# Shaping a minibinder against bacterial arsenate reductase

An arginine stands out on this patch of bacterial arsenate reductase, a long, charged side chain among alanines, glycines, leucines and an isoleucine. This enzyme is our target, and a 79-residue minibinder faces it.

Target sequence: MSGQVTIYHNPRCGKSRDTLKLIEDKGISPAIVEYLKEPPSAAELTRILGLLGKRPAEILRKKEAAEAGIDPAGLDDDALIRAMVANPIVIERPIVVTDTKAALGRPPESVLAIL

Starting binder sequence: SKEIEKIIEEVAQYLSDPYKVSQAFRSLLEKYKGDKKLLKFIRRLRKIYNLFYAKNPDLSPEELRRELMKKFEEELKKQ

Structure prediction before any mutation:
């Protein structure tokens, strides 16, 4: 077993809890980041998106973004990332990150491929 | 009017710190959750903030605060 596993976690989200349980059932003690309390930096989210192979609009929670006045059509990717880290509730969760890979836990089982 | 000015004052103290501004907006939305006009105003200010912050990464904290206050004061005048 090499590398550290981090989960960007929301304890009030069922898929986030299910994903954490799957990681722990594998015998892994992940670093748990409650991103709503300690949001990632713009640079950190940019790196995570690169590992996910996704643009920021692809992990944007659309209802929450609309409530925050964030319209992805009006922002380039760097600007959208800045808006997302300022309003971390709009970031889709959970995200599981290793040294070289990342996965969204939607469904939770998707993260098993990177563990 | 008086509540609208209090809302602007509450947010204004945090304008150079996006995380604290976001927390202030959430707190204000909870505080005024029964008042549709104030909620609409708070949401409009949040949209103005998020868009301007997102599009202007090179402004200093003082420039960011100054420009956002101008925009908030224009919204106040529409009330």
């Amino acid at each position: 077993m090499s590398g550290q596993v981090t989960i960007y976690h929301n304890p009030r989200c069922g898929k986030s809890r299910d994903t954490l349980k799957l990681i722990e059932d594998k015998g892994i003690s992940p670093a748990i980041v409650e991103y709503l309390k300690e949001p990632p930096s713009a640079a950190e989210l940019t790196r995570i998106l690169g590992l996910l192979g996704k643009r920021p609009a692809e992990i944007l929670r659309k209802k929450e973004a609309a409530e925050a006045g964030i319209d992805p059509a009006g922002l380039d990717d760097d600007a959208l990332i800045r808006a997302m880290v300022a309003n971390p509730i709009v970031i889709e969760r959970p995200i599981v990150v290793t040294d070289t890979k990342a996965a969204l836990g939607r469904p939770p089982e998707s993260v098993l491929a990177i563990l | 009017s008086k509540e609208i000015e209090k809302i602007i004052e509450e947010v204004a103290q945090y304008l150079s710190d996006p995380y604290k501004v976001s927390q202030a907006f959430r707190s204000l939305l909870e505080k005024y959750k029964g008042d549709k006009k104030l909620l609409k105003f708070i949401r409009r200010l949040r949209k103005i903030y998020n868009l301007f912050y997102a599009k202007n990464p090179d402004l200093s904290p003082e420039e960011l605060r100054r420009e956002l206050m101008k925009k908030f004061e224009e919204e106040l005048k529409k009330q």

Every structure and binding effect here is predicted by computation, not measured.

The arginine is the target's Arg82, met by binder Tyr53, Ala54 and Pro57. The binder's third helix supplies most of the interface, with Arg46 and Asn50 hydrogen bonding to the target's backbone, while its second helix adds Pro18, Tyr19 and Ser22. Each step changes one binder residue in the working design, the best so far, and is judged against that design.

## Proline 57 to valine

Binder Pro57 sits in a loop, resting against target Arg82. Does valine here raise, lower or preserve binding?

It lowers predicted binding sharply, so proline stays. No reliable bound arrangement emerges, leaving no contacts to interpret. Perhaps a side chain that branches so near the backbone suits this loop poorly.

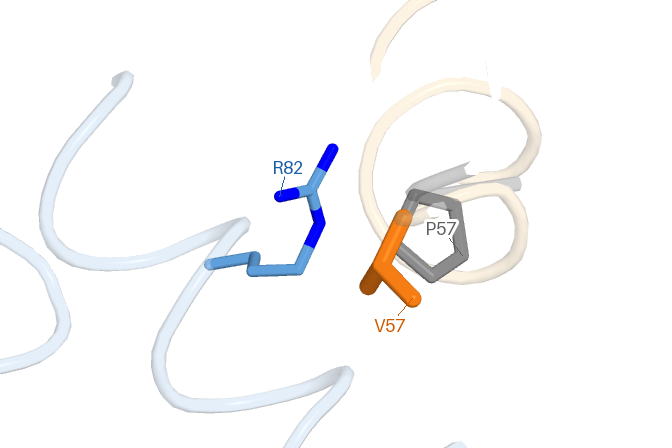
Proline 57 to valine beside target Arg82, with the old side chain gray, the new one orange and the target's residues blue. Only one of the repeated predictions is pictured each time, with dashes for its possible hydrogen bonds; the description keeps to bonds found in a majority of the models.

## Leucine 51 to methionine

Leu51, on the binder's third helix, only grazes target Leu75. Does methionine improve the fit?

Yes, predicted binding improves greatly, and Met51 enters the working design. It lies against target Ile70, Asp71, Gly74 and Leu75, probably because its flexible, unbranched chain reaches where leucine cannot. Binder Ala54 also gains target Ala83, while Pro18 and Tyr19 on the second helix lose some contact.

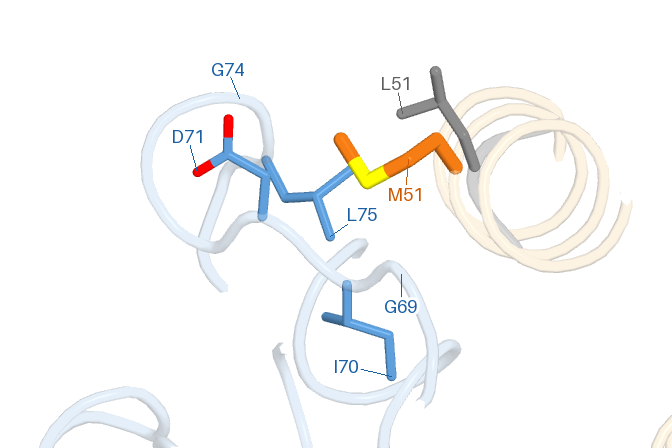
Leucine 51 to methionine, with target Ile70, Asp71, Gly74 and Leu75.

## Lysine 47 to arginine

Binder Lys47, a helical turn earlier, leans on target Gly69. What consequence does arginine have?

Essentially none for predicted binding, and lysine stays. Arginine keeps that contact and adds a salt bridge to target Asp71, which may barely repay the cost of shedding water from the charges.

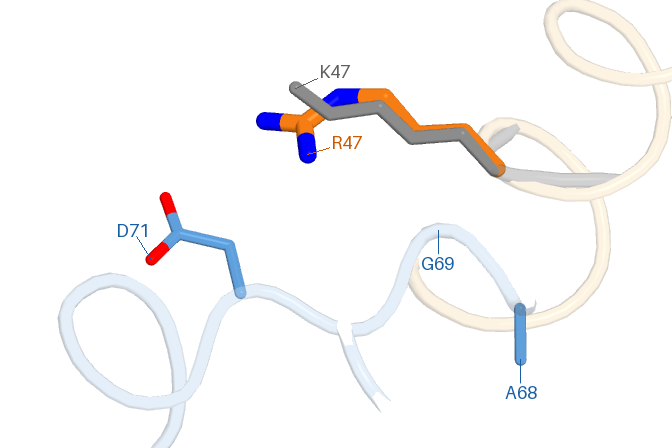
Lysine 47 to arginine, with target Ala68, Gly69 and Asp71.

## Proline 18 to tyrosine

Pro18, on the binder's second helix, now just brushes target Ala86. Will tyrosine strengthen, weaken or preserve binding?

It weakens computed binding greatly, and we keep proline. Tyrosine does settle against Ala86, so the contacts don't explain the loss.

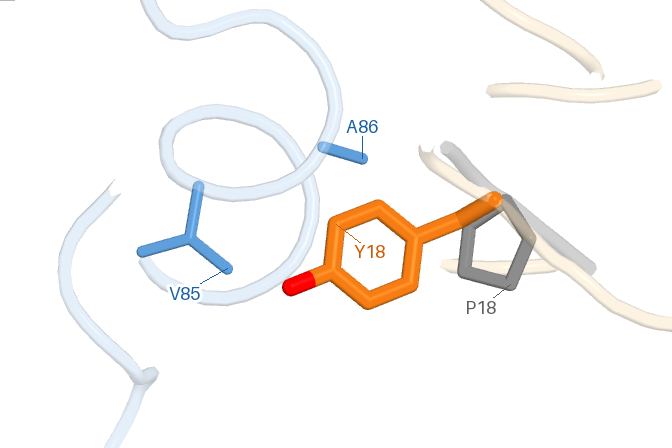
Proline 18 to tyrosine, near target Val85 and Ala86.

## Lysine 55 to glutamine

Binder Lys55, late in the third helix, lies against target Leu75. Is glutamine a better match?

No, predicted binding is about the same, and lysine remains. Glutamine retains Leu75 and hydrogen bonds to the backbone of target Gly74. Elsewhere, binder Ser22 gains a hydrogen bond and binder Tyr53 loses its packing, so the effects may cancel.

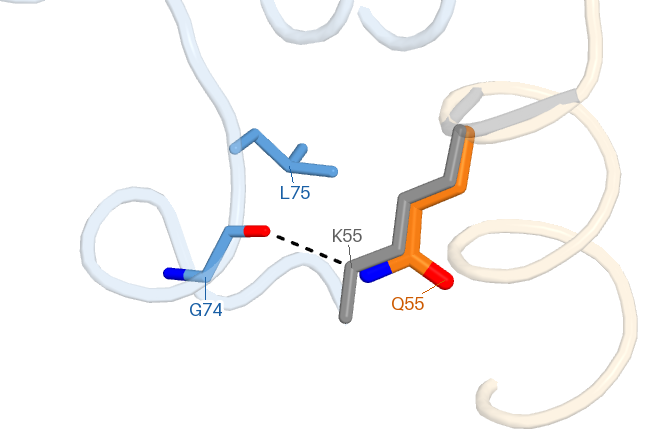
Lysine 55 to glutamine, with target Gly74 and Leu75.

## Alanine 54 to glutamate

Ala54, on the binder's third helix, nestles among target Leu75, Ala79 and Ala83, and its backbone hydrogen bonds to Arg82. What does glutamate do to binding?

Predicted binding becomes far weaker, and alanine stays. The binder finds no convincing placement, plausibly because this snug, nonpolar spot cannot house a larger, charged group.

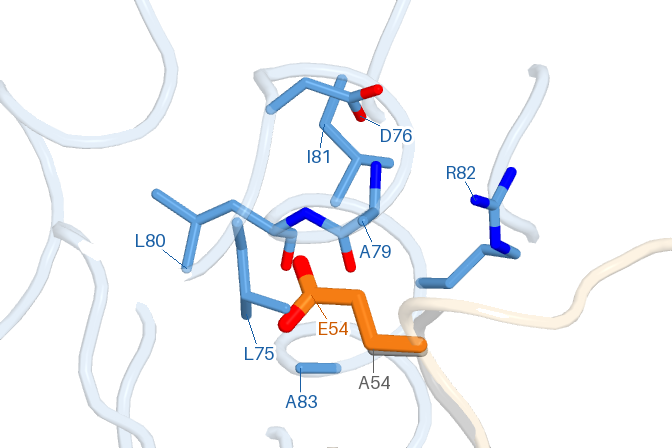
Alanine 54 to glutamate, laid onto the earlier design's pose among target Leu75, Ala79, Arg82 and Ala83.

## Alanine 54 to arginine

Now put a positive charge where binder Ala54 meets target Leu75, Ala79 and Ala83. Does arginine raise, lower or preserve binding?

It lowers modelled binding drastically and is dropped. Again no dependable complex emerges. With both charges faring badly, the likely trouble is bulk, burial of a charge, or both.

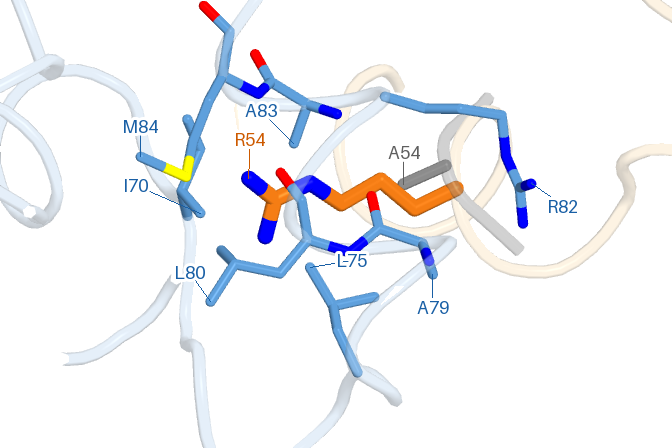
Alanine 54 to arginine, laid onto the earlier design's pose among target Leu75, Ala79, Arg82 and Ala83.

## Methionine 51 to valine

Binder Met51 spans target Ile70, Asp71, Gly74 and Leu75. Does valine complement that surface better?

No, predicted binding worsens, so methionine stays. Valine merely skims target Gly69 and seems too short for the patch. Binder Pro18 and Tyr19 regain their earlier contacts without making up the difference.

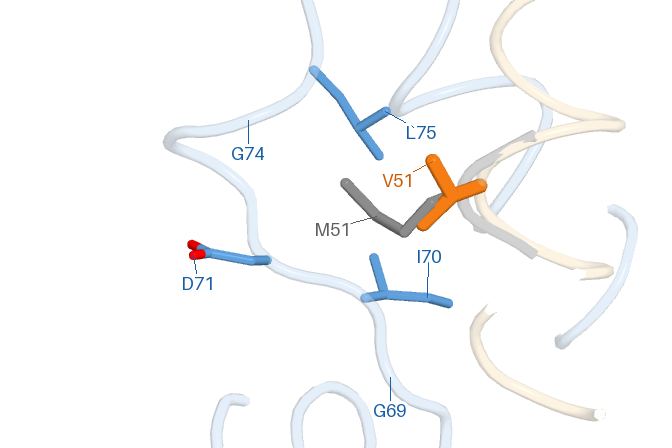
Methionine 51 to valine, with target Gly69, Ile70, Asp71, Gly74 and Leu75.

## Aspartate 35 to serine

Asp35 lies in a binder loop with no lasting target contact. What follows from changing it to serine?

Computed binding hardly moves, and aspartate remains. Serine makes no steady contact either, so the position is probably too remote for this change to matter.

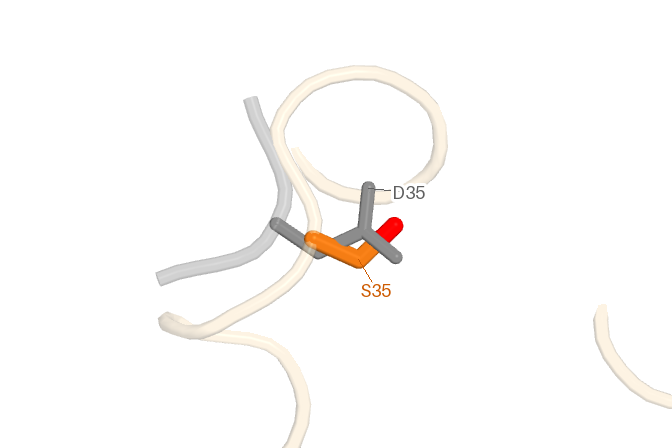
Aspartate 35 to serine, with no target residue close enough to draw.

## Methionine 51 to tyrosine

Return to binder Met51, lying across target Ile70, Asp71, Gly74 and Leu75. Does binding rise, fall or hold with tyrosine?

It falls steeply in the prediction, and we keep methionine. Tyrosine holds only Leu75, and binder Ala54 loses target Ala83. A rigid ring apparently cannot follow the surface as methionine does.

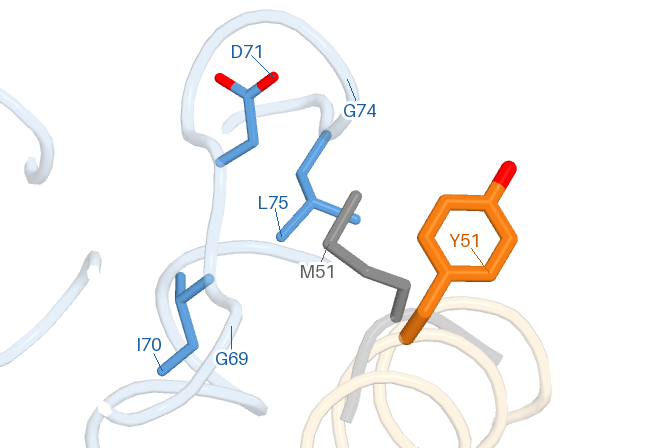
Methionine 51 to tyrosine, with target Ile70, Asp71, Gly74 and Leu75.

## Lysine 47 to asparagine

Binder Lys47 rests on target Gly69. Does asparagine improve the match?

No, predicted binding is much worse, and lysine stays. The loss comes despite a new hydrogen bond to the backbone of Gly69. Since arginine is tolerated, length or positive charge may be what counts here.

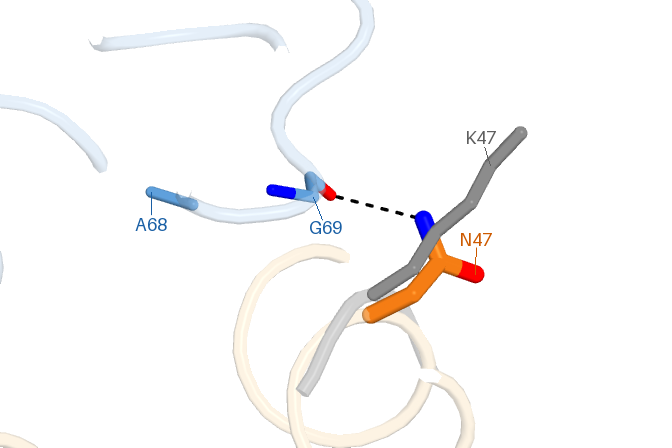
Lysine 47 to asparagine, beside target Ala68 and Gly69.

## Tyrosine 53 to glutamate

Tyr53, on the binder's third helix, lies against target Arg82. What consequence does glutamate have?

Practically none for modelled binding, so tyrosine remains. Glutamate makes no steady target contact, despite the opposite charge nearby. Binder Tyr19 and Ser22 gain contacts, which may compensate.

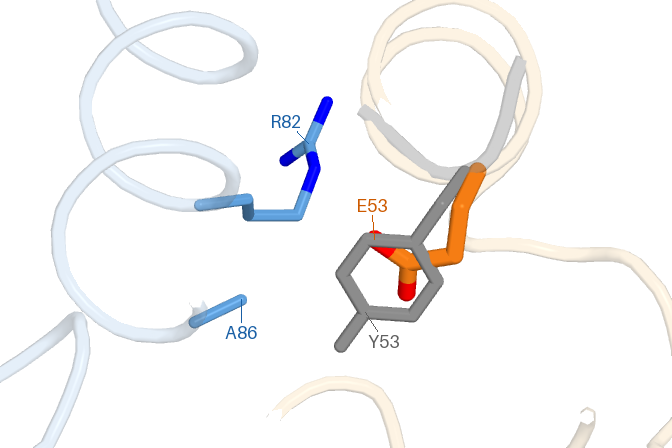
Tyrosine 53 to glutamate, with target Arg82 and Ala86.

## Proline 57 to alanine

Back in the loop, binder Pro57 touches target Arg82. Does alanine raise, lower or preserve binding?

It roughly preserves predicted binding, and proline stays. Alanine still meets Arg82. Set beside valine, this suggests that a compact shape matters more than the proline ring itself.

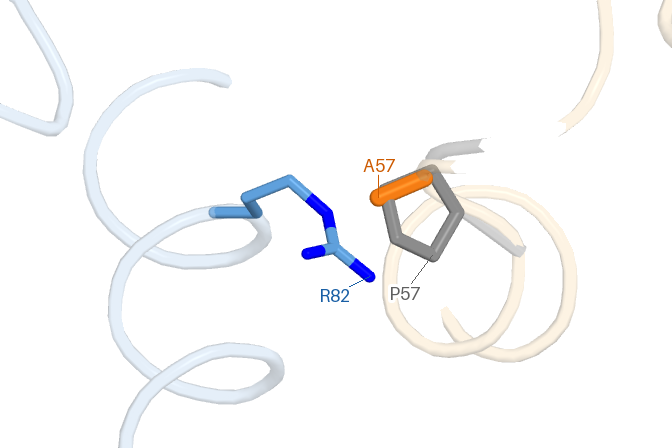
Proline 57 to alanine, beside target Arg82.

## Lysine 55 to arginine

Binder Lys55 leans on target Leu75. Does arginine fit any better?

No, computed binding is much the same, and we keep lysine. Like glutamine, arginine retains Leu75 and hydrogen bonds to the backbone of target Gly74, while binder Tyr53 loses target Arg82. The trade again looks even.

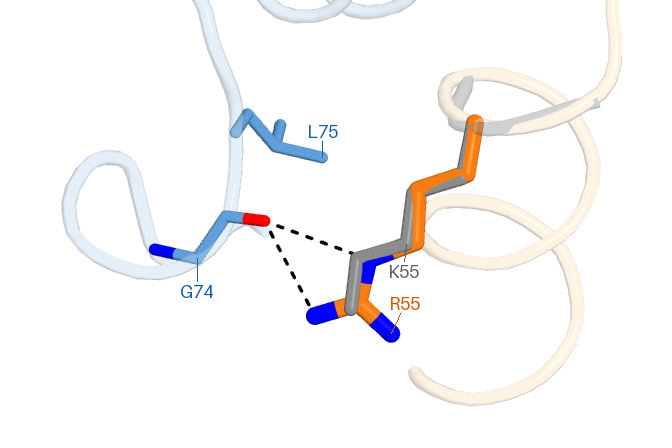
Lysine 55 to arginine, with target Gly74 and Leu75.

## Lysine 55 to isoleucine

Suppose binder Lys55, still against target Leu75, becomes a nonpolar isoleucine. What happens to binding?

Little or nothing in the prediction, so lysine remains. Isoleucine only brushes target Leu75, Ala79 and Arg82. Binder Ala54 loses target Ala83, while binder Tyr19 and Ser22 gain hydrogen bonds. Position 55 appears to depend little on its side chain.

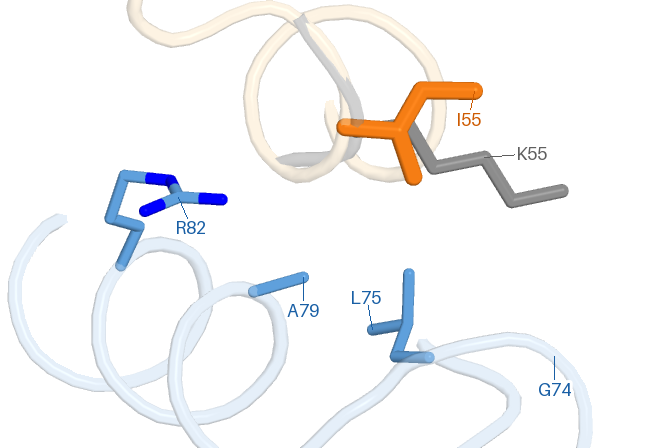
Lysine 55 to isoleucine, with target Leu75, Ala79 and Arg82.

## Lysine 47 to threonine

Consider binder Lys47 and its contact with target Gly69. Does threonine strengthen, weaken or preserve binding?

It weakens predicted binding, and lysine stays. Threonine still touches Gly69, so contacts alone don't explain this. Like asparagine, though, it is short and neutral, consistent with a preference for a long, positive side chain near target Asp71.

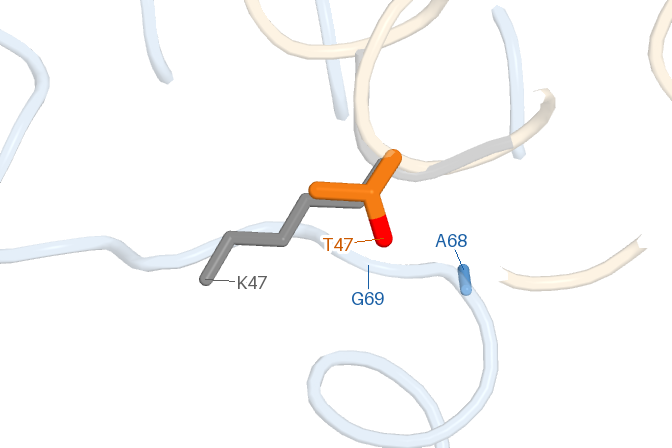
Lysine 47 to threonine, beside target Ala68 and Gly69.

## Leucine 15 to isoleucine

Leu15 sits in a loop before the binder's second helix, without steady target contact. Does isoleucine improve the fit at the interface?

Yes, predicted binding improves, and Ile15 joins the working design. It makes no steady contact itself, but binder Pro18 regains target Ala86, and binder Tyr19 hydrogen bonds to the backbone of target Leu36 and meets target Pro88. Binder Tyr53 loses target Arg82. The altered branching may reseat the second helix.

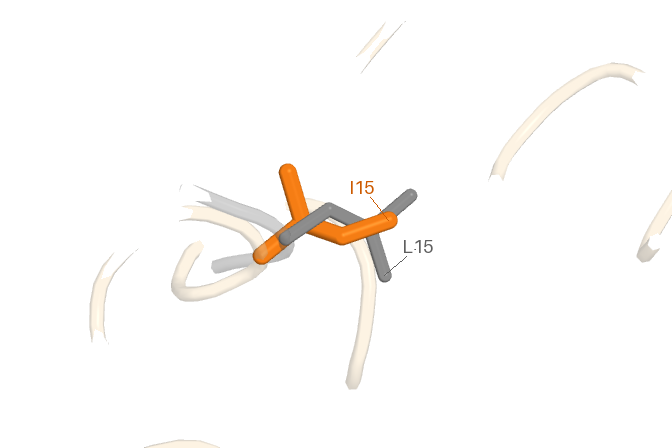
Leucine 15 to isoleucine, with no target residue close enough to draw.

## What this target wants

The best design overall carries leucine 51 to methionine and leucine 15 to isoleucine. It is predicted to bind far better than the start, with a confidently modelled interface.

Final binder sequence: SKEIEKIIEEVAQYISDPYKVSQAFRSLLEKYKGDKKLLKFIRRLRKIYNMFYAKNPDLSPEELRRELMKKFEEELKKQ

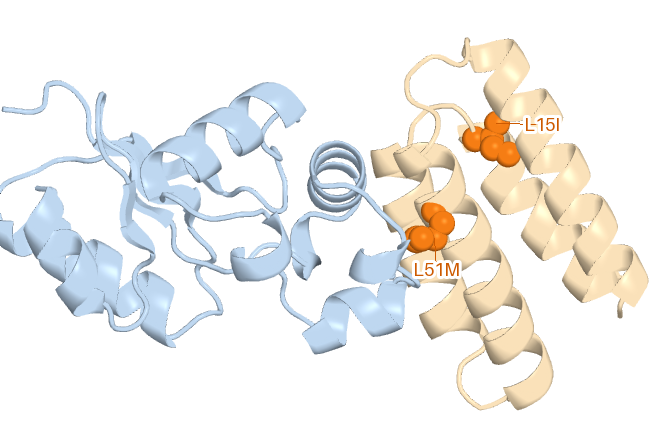
The whole final complex, with the target pale blue, the binder pale orange and the changed side chains, Ile15 and Met51, as orange spheres.

The predictions favor an interface carried by the binder's third helix: flexible methionine at 51 across target Ile70 and Leu75, tiny alanine at 54, and long, positive lysine or arginine at 47. Binder Arg46, Asn50, Tyr19 and Ser22 supply hydrogen bonds, though no step tests replacing them. Around this core, the predictions favor proline or alanine at binder position 57, proline over tyrosine at 18, and isoleucine at 15, while 35, 53 and 55 tolerate the changes tried.

They disfavor large, charged residues at 54, valine or tyrosine at 51, short neutral residues at 47, and valine at 57. On this surface, matching the shape appears to do more for predicted binding than adding a hydrogen bond or salt bridge.